# Editing an antibody against the ribonuclease P protein component

The target is the ribonuclease P protein component from Pseudomonadota: MKVSSLKGNAKFDSIFISNDYQIQAGPFKILLKKNRTNDLSLGLIIPKKKIALASNRNFVKRRVREIIRNEKFLGHDIIFLVKQKIKDFDKTKVKNHINNLKRKLESISNATQSNQ

The starting antibody Fv, numbered sequentially along each chain, is: VH: EVQLQESGPSLVKPSQTLSLTCSVTGDSITSDVWSWIRKFPGNKLEYMGYIFLDGRSYYHPSLKSRISITRDTSKNQYYLQLNSVTTEDTATYYCASISGDVWGAGTTVTVSS VL: DIVLTQSPATLSVTPGDSVSLSCRASQSVSDYLHWYQQKSHESPRLLIKYVSQLLSGIPSRFSGSGSGTDFTLSINSVETEDFGMYFCQQTMDLNLTFGGGTKLEIK

Predicted starting complex, target first:
């Protein structure tokens, strides 16, 4: 299943102004908006000022791509962002936060999905 | 817990520039979209504009020639500047998150000679 | 601009009454319609987002319905704390707008 990159300021702006769901876990936030296609798109906002090391940013990117790669999220544009600076990057704590986001995403999908 | 607080003058003379500050705690101003909203006497609410995560601003067309919304990320503050005010700009000014989940307490600004 | 027209402008009721407040949009806003309450000397408070999603801590006597251009905020059995201004607001386009408001007041 293909996850496209969300591109363009207008797309990001639109999702921030008008989205269907917002969920948070620790320093992380996800915005989710239905689109008019059957595509799944992901935008990642992981600033160097909030996660300094590139290897740590890549760790987060990989984990986020894994949790959103699911047929239940087809037809959605998704933004993942780091809200808070992480000074002492702990992979176990970060994984736990991302797993919490996964559970919240699945709860939303189950509650709203009846025919797709 | 996210908190917003407006600050600035309560009285401004006609033709002057109104300048307000919104101080944000509990969240980074680069992690959301932040707005300025005002309430006129008579209970009419108006979005004035907002500032995006990357610092670009959007202004309602009715104010576009007179308004500026800027920020200072090191202070976690964003600002409203409204030029050439008249008595019709008398209102209570609010800062708020774009979703409307969090609002400042508001600051009343009177434009009078 | 998308114009949101609220009716009635003023609604006078006795505590215990059930009421409906109307919001009509000049063009479709899909389900990007939200409701705020503002009491005297307070900041606006978001009650309902996306037509019908109650925010945490909002009493269940509040409900929202509608789609497209016609929307309703309902209050089942009004309590004295409910008196104040009610505004609808749309996020369909970048020019965010509020309705003109409905004042809910004691009879």
């Amino acid at each position: 299943m293909k996850v496209s990159s969300l591109k363009g300021n207008a797309k990001f702006d639109s999702i921030f102004i008008s989205n269907d769901y917002q969920i948070q876990a620790g320093p992380f936030k996800i915005l989710l908006k239905k689109n008019r296609t059957n595509d799944l798109s992901l935008g990642l906002i992981i600033p160097k000022k909030k996660i300094a090391l590139a290897s740590n940013r890549n760790f987060v990117k990989r984990r986020v791509r894994e949790i959103i790669r699911n047929e239940k999220f087809l037809g959605h544009d998704i933004i993942f962002l780091v809200k808070q600076k992480i000074k002492d990057f702990d992979k176990t704590k970060v994984k736990n936060h991302i797993n919490n986001l996964k559970r919240k995403l699945e709860s939303i999908s189950n509650a709203t999905q009846s025919n797709q | 817990e996210v908190q917003l607080q407006e600050s600035g003058p309560s009285l401004v003379k006609p033709s002057q520039t109104l300048s307000l500050t919104c101080s944000v705690t509990g969240d980074s101003i680069t992690s959301d979209v932040w707005s300025w909203i005002r309430k006129f006497p008579g209970n009419k609410l108006e979005y004035m504009g907002y500032i995006f995560l990357d610092g670009r601003s959007y202004y309602h067309p009715s104010l576009k020639s007179r308004i500026s919304i800027t920020r200072d990320t090191s202070k976690n503050q964003y600002y409203l500047q409204l030029n050439s005010v008249t008595t019709e700009d008398t209102a209570t000014y609010y800062c708020a998150s774009i979703s409307g989940d969090v609002w400042g307490a508001g600051t009343t600004v009177t434009v009078s000679s | 601009d998308i114009v949101l027209t609220q009716s009635p402008a003023t609604l006078s009721v006795t505590p215990g009454d059930s009421v409906s407040l109307s919001c009509r949009a000049s063009q479709s806003v899909s389900d990007y319609l939200h409701w705020y309450q503002q009491k005297s000397h307070e900041s606006p408070r978001l009650l309902i987002k996306y037509v019908s999603q109650l925010l945490s801590g909002i009493p269940s006597r509040f409900s929202g319905s509608g789609s497209g251009t016609d929307f309703t905020l309902s209050i089942n059995s009004v309590e004295t704390e409910d008196f104040g201004m009610y505004f609808c607001q749309q996020t369909m386009d970048l020019n965010l707008t509020f309705g003109g408001g409905t004042k809910l007041e004691i009879k």

All structures and binding changes described here are computational predictions, and none has been checked by experiment.

## 1. What does heavy-chain S31E do?

This edit brings a large predicted loss. In CDR-H1, serine lies against target K83. Glutamate might seem a natural partner for lysine, but the variant cannot be placed reliably on the target, so the cause is unclear. The parent sequence stays.

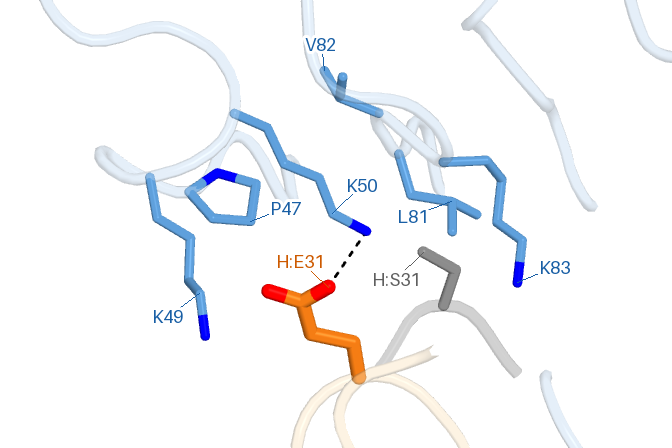
Heavy-chain S31E near target K50 and K83, with the old side chain gray, the new one orange and target residues blue. Each close-up shows one of several predicted models, with close polar atoms joined by dashes; the discussion ignores those that don't recur across predictions.

## 2. How does heavy-chain V33M fare?

The variant is expected to be a much weaker binder and is dropped. This CDR-H1 valine rests against target F16, while methionine yields no dependable model of the complex. The longer side chain may not fit.

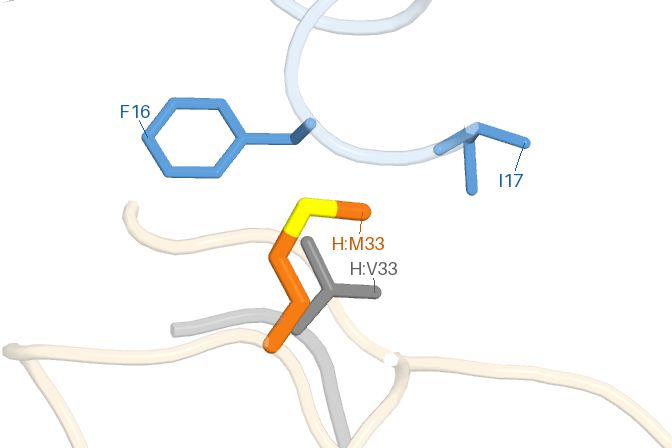
Heavy-chain V33M, overlaid on the parent's pose, near target F16 and I17.

## 3. What follows from heavy-chain R56E?

Reversing this charge is predicted to impair binding severely, so arginine stays. From CDR-H2, it touches target N9 and forms a salt bridge with D13. The variant's placement is uncertain, but glutamate would plausibly turn that attraction into repulsion.

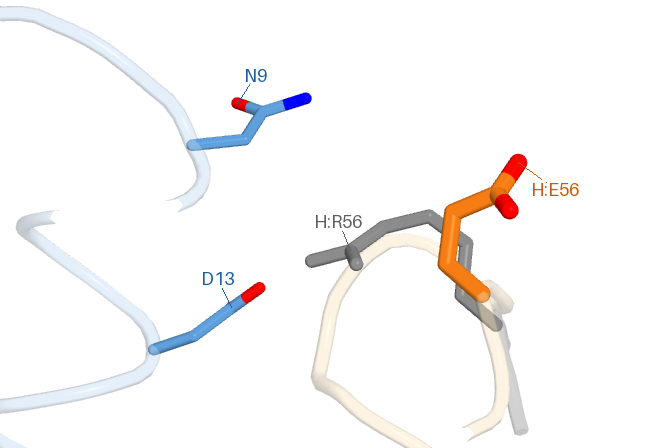
Heavy-chain R56E beside target N9 and D13.

## 4. What about heavy-chain S31N?

Predicted binding is essentially unchanged, and serine stays. Asparagine keeps the contact with target K83 and adds hydrogen bonds to its backbone and to K50. However, heavy-chain T30 loses its own bond to K50, which may offset the additions.

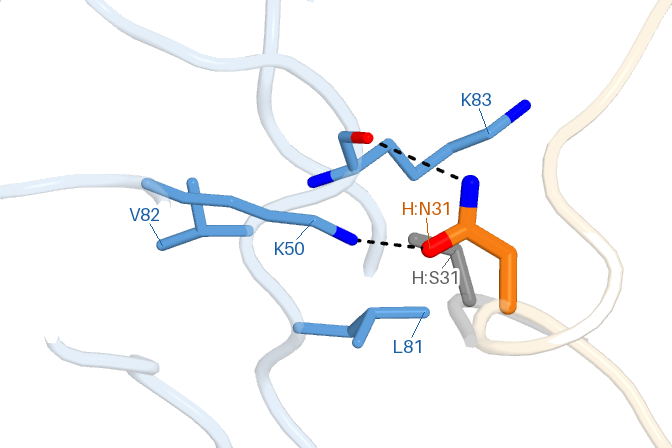
Heavy-chain S31N near target K50, V82 and K83.

## 5. Where does light-chain Y32F lead?

Removing this CDR-L1 hydroxyl gives a predicted loss, and the edit is discarded. Phenylalanine still meets target S18 and also reaches K33, while light-chain L96 picks up target I17. These contacts do not explain the loss, though a nonpolar ring may suit the polar surroundings poorly.

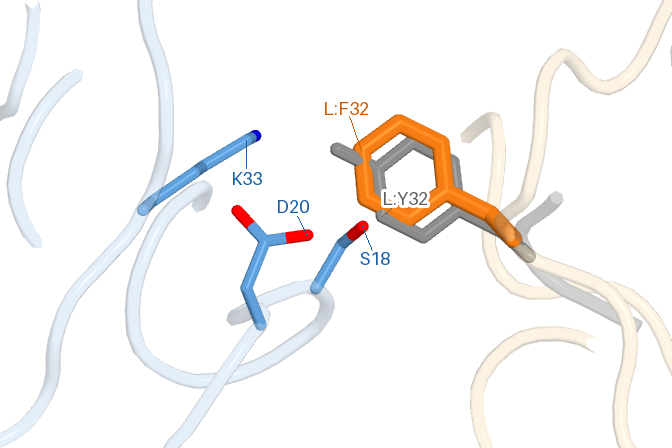
Light-chain Y32F near target S18, D20 and K33.

## 6. What happens with heavy-chain V33I?

It is predicted to destabilize the complex greatly, so valine remains. Isoleucine adds only one carbon, yet no trustworthy arrangement emerges. As with methionine, space beside target F16 seems to be limited.

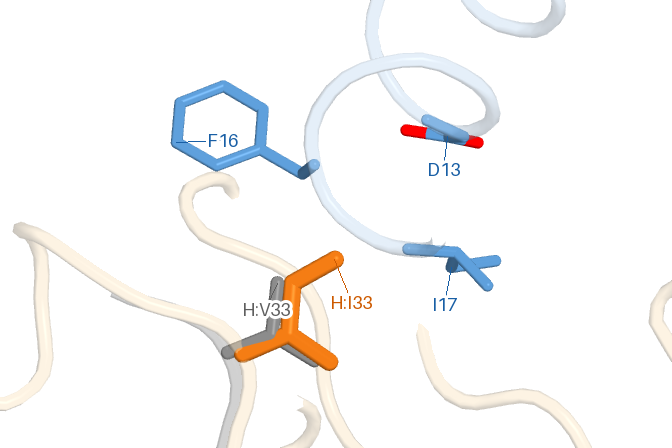
Heavy-chain V33I near target D13, F16 and I17.

## 7. How does heavy-chain I98L compare?

The swap produces a large predicted loss and is rejected. Both isomers contact target I17 from CDR-H3, so the contacts offer no explanation. Isoleucine's particular shape may matter.

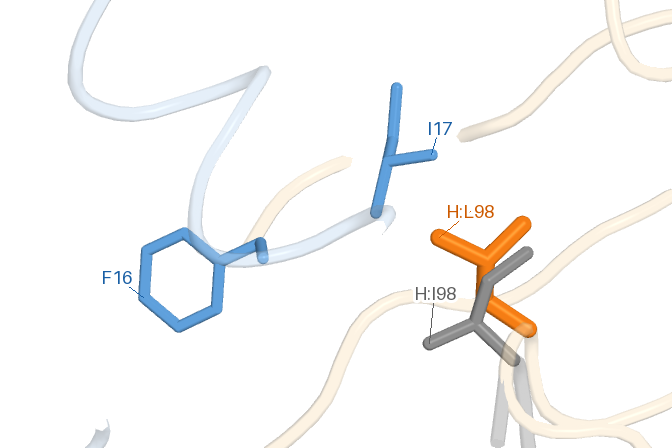
Heavy-chain I98L beside target F16 and I17.

## 8. What comes of heavy-chain L53I/I98S with light-chain T91S?

Together they are predicted to impair binding, and none is kept. In CDR-H2, I53 retains target F16 and adds L81. In CDR-L3, S91 preserves the backbone hydrogen bond to target S18. But heavy-chain S98 only grazes target F16 and I17, and light-chain Y32 loses target S18, although light-chain L96 gains target I17. Thinner hydrophobic packing could be responsible, but no edit is isolated.

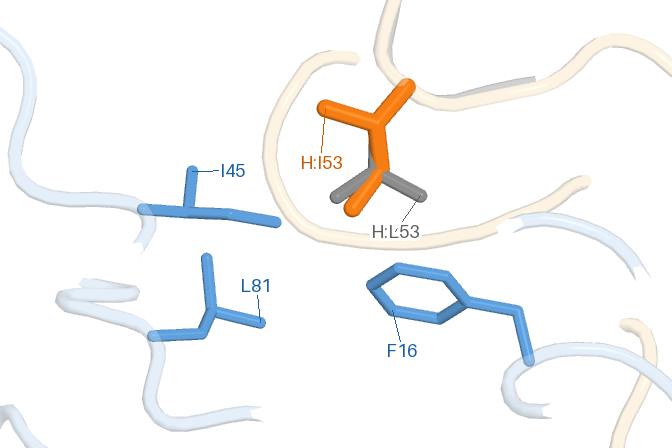
Heavy-chain L53I near target F16, I45 and L81.

## 9. What do heavy-chain Y58V/D101L and light-chain L55M do?

The prediction hardly moves, and the parent sequence stands. These positions, in CDR-H2, CDR-H3 and CDR-L2 respectively, make no lasting contact with the target before or after, which probably explains the indifference.

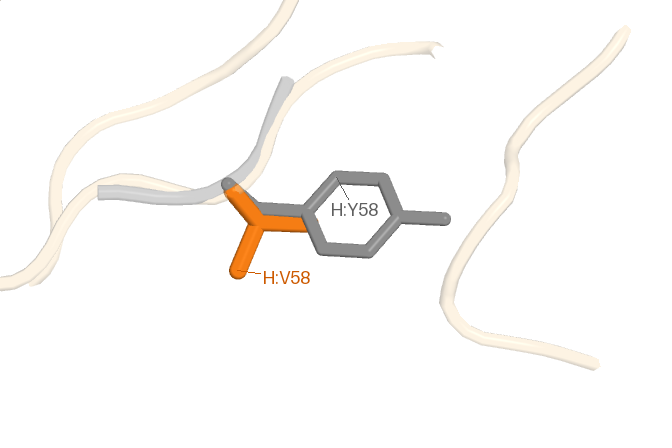
Heavy-chain Y58V, with no target residue close enough to draw.

## 10. How does heavy-chain R56Y fare with light-chain Y32V/Y50L?

This variant is expected to be a far weaker binder and is set aside. It removes the arginine that pairs with target D13, the ring against S18, and the CDR-L2 tyrosine that touches N19 and hydrogen-bonds to its backbone. Without a reliable model, the losses cannot be disentangled.

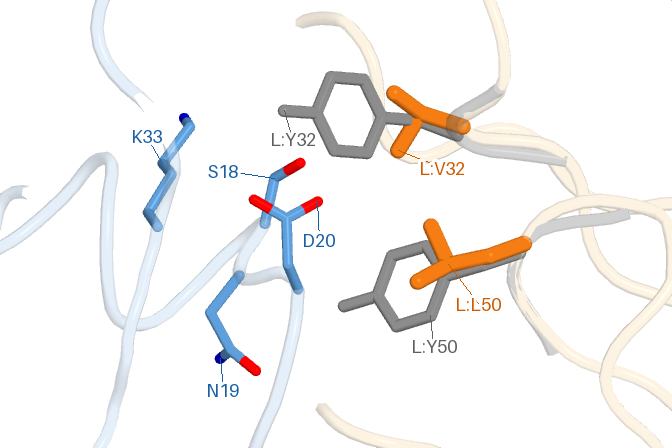
Light-chain Y32V/Y50L, overlaid on the parent's pose, near target S18, N19, D20 and K33.

## 11. What is the effect of heavy-chain D54M?

Predicted binding stays about level, so the edit is not adopted. The CDR-H2 aspartate brushes target N9, and methionine brushes I45 instead. Heavy-chain F52 gains target F16 and light-chain L94 gains target D13, without evident benefit. The position appears peripheral.

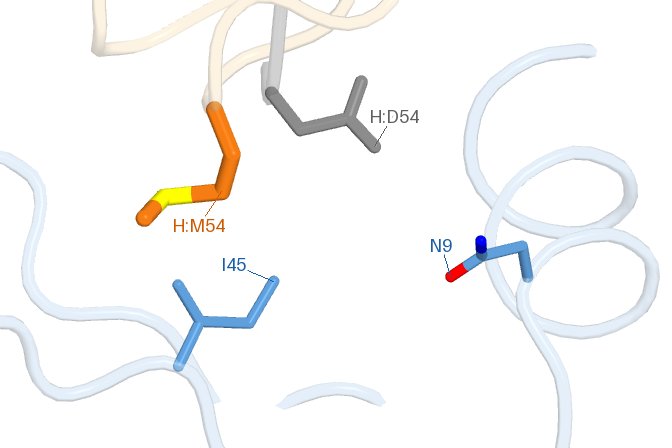
Heavy-chain D54M near target N9 and I45.

## 12. What happens with heavy-chain S31Q/L53Y/R56S?

The result is a large predicted loss, and the parent sequence stays. Larger side chains replace those touching target K83 and F16, while serine cannot supply the salt bridge to D13. Any of these could matter, and the modelled complex is too uncertain to say which.

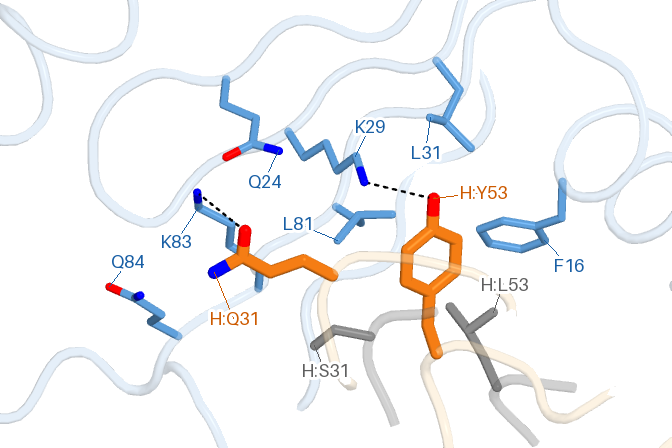
Heavy-chain S31Q/L53Y near target F16, L81 and K83.

## 13. What does heavy-chain L53R do?

It is predicted to destabilize the complex severely, so leucine is retained. Leucine lies against the ring of target F16. Arginine gives no convincing placement, perhaps because a long, charged side chain is ill suited to this hydrophobic patch.

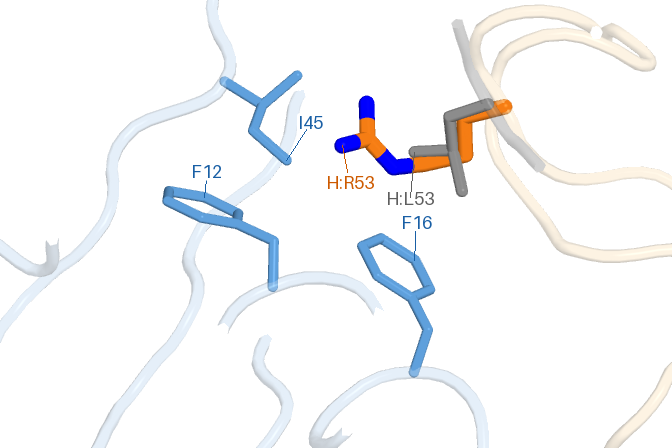
Heavy-chain L53R near target F12, F16 and I45.

## 14. Where does light-chain Y50Q lead?

It gives a predicted gain, and the variant becomes the parent sequence. Tyrosine engaged target N19, whereas glutamine lies against D20 and hydrogen-bonds to it. Light-chain Y32 now bonds to target D20 too. Offering hydrogen-bond donors to this carboxylate is a likely source of the gain.

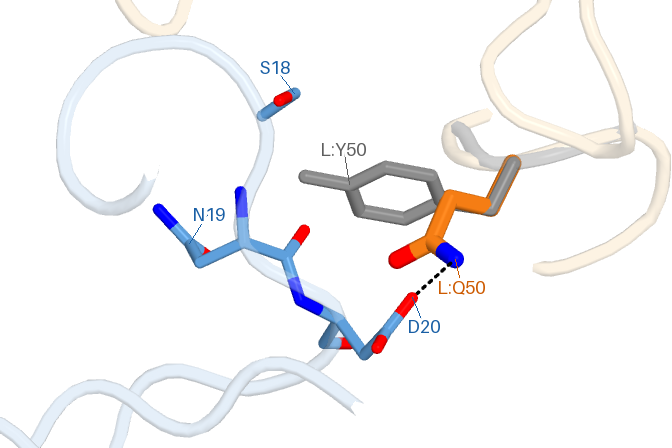
Light-chain Y50Q beside target S18, N19 and D20.

## 15. How does heavy-chain T30Q/I98M fare with light-chain T91Y?

The combination is predicted to impair binding and is dropped. Heavy-chain Q30 only skims target K50, where threonine made a hydrogen bond, while heavy-chain M98 still meets target I17. Light-chain Y91 keeps the contact and backbone hydrogen bond with target S18 but loses threonine's contact with I17. Either lost interaction could contribute.

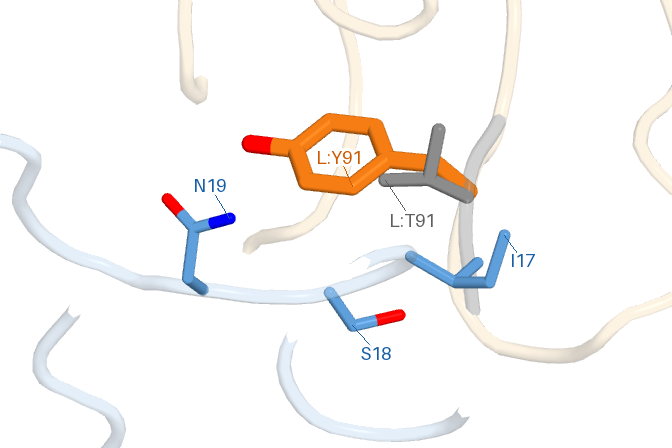
Light-chain T91Y near target I17, S18 and N19.

## 16. What comes of heavy-chain S31N/S99N with light-chain Q50K?

These edits are predicted to improve binding, and all enter the parent sequence. Light-chain K50 stays against target D20, replacing glutamine's hydrogen bond with a salt bridge. Heavy-chain N31 makes the same hydrogen bonds to target K50 and the K83 backbone that serine makes in the current parent. In CDR-H3, N99 grazes target Q22 as serine did. The charge pair is the likeliest explanation, especially as S31N alone was neutral earlier, but it is not tested separately.

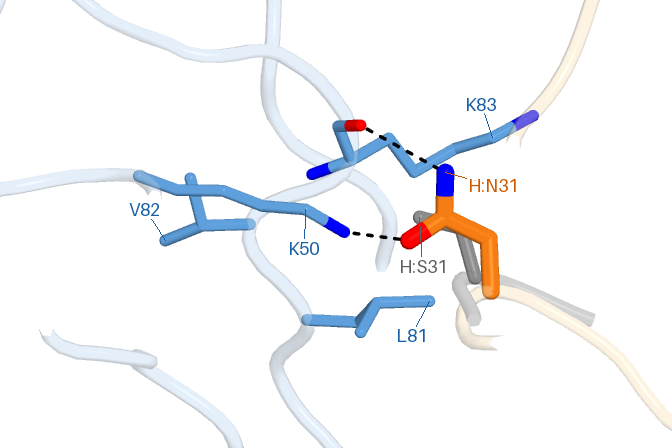
Heavy-chain S31N near target K50, V82 and K83.

## 17. What follows from heavy-chain V33W?

Tryptophan causes a large predicted loss, and valine stays. The ring reaches beyond target F16 to D13 and I17, and light-chain Y32 gains a hydrogen bond to the target S18 backbone. Yet heavy-chain F52 loses target I17, and light-chain T91 no longer nestles against target S18. The bulk seems to disturb its neighbors, consistent with the other enlargements here.

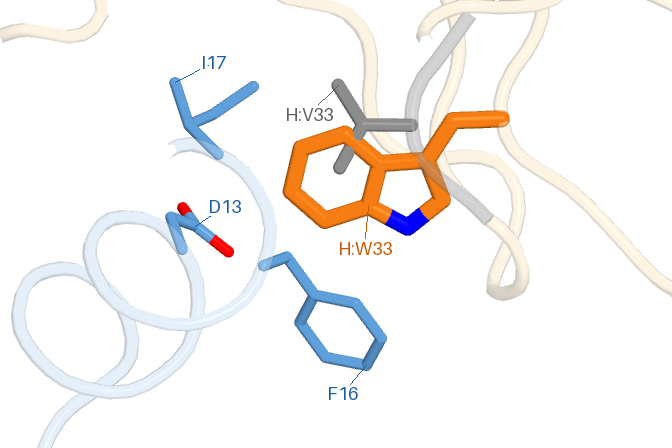
Heavy-chain V33W beside target D13, F16 and I17.

## 18. What is the effect of light-chain Y32D?

The variant is expected to be a stronger binder and is carried forward. Tyrosine touched target S18, D20 and K33 and hydrogen-bonded to D20, while aspartate simply hydrogen-bonds to S18. Light-chain framework residue K49 gains hydrogen bonds to target N19, including its backbone, and light-chain Q53 gains one to the target D20 backbone.

In exchange, light-chain T91 loses its packing and backbone bond with target S18, and light-chain L94 loses target I17. A small polar residue may let the light chain settle into a better hydrogen-bonding arrangement.

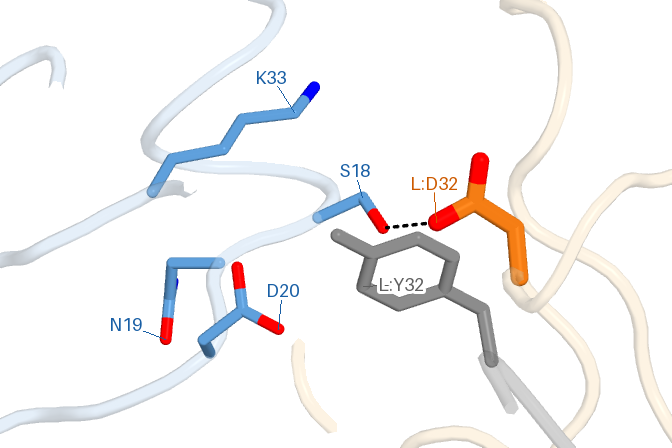
Light-chain Y32D near target S18, N19, D20 and K33.

## What does this target want from a binder?

The best design carries heavy-chain S31N/S99N and light-chain Y32D/Y50K relative to the start. It is predicted to bind far better, with a confidently modelled interface.

Its sequence is: VH: EVQLQESGPSLVKPSQTLSLTCSVTGDSITNDVWSWIRKFPGNKLEYMGYIFLDGRSYYHPSLKSRISITRDTSKNQYYLQLNSVTTEDTATYYCASINGDVWGAGTTVTVSS VL: DIVLTQSPATLSVTPGDSVSLSCRASQSVSDDLHWYQQKSHESPRLLIKKVSQLLSGIPSRFSGSGSGTDFTLSINSVETEDFGMYFCQQTMDLNLTFGGGTKLEIK

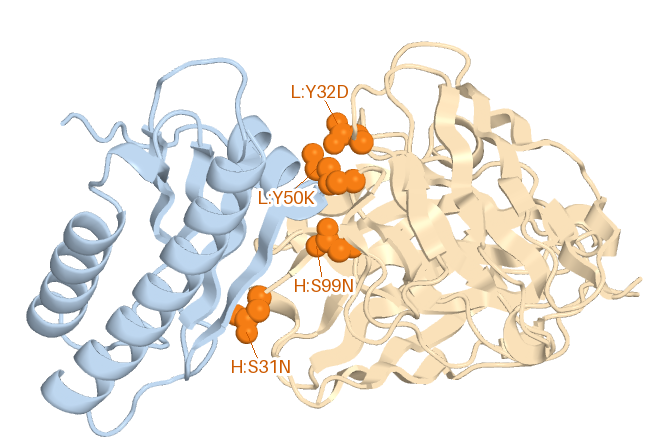
The final complex, with the target pale blue, the binder pale orange and side chains that differ from the start as orange spheres.

The predictions favor closely fitted hydrophobic side chains around the target's helical F16 and I17. Heavy-chain V33 and L53 meet F16, while heavy-chain F52 and I98 meet I17, helped by light-chain T91. Beside this patch, they favor a positive charge facing target D13, supplied by heavy-chain R56.

Along target S18, N19 and D20, the predictions favor polar partners from the light chain: D32 and T91 for S18, K49 for N19, and K50 and Q53 for D20. Serine or asparagine suits heavy-chain position 31, beside target K50 and K83. In the final model, heavy-chain N99 also hydrogen-bonds to the target F16 backbone, and light-chain S30 to target R36.

On the heavy chain, the predictions argue against enlarging V33, putting arginine at 53 or glutamate at 31, and replacing R56 or I98. On the light chain, they disfavor phenylalanine at 32. Even conservative swaps can be costly in these models, and extra contacts alone do not signal stronger predicted binding.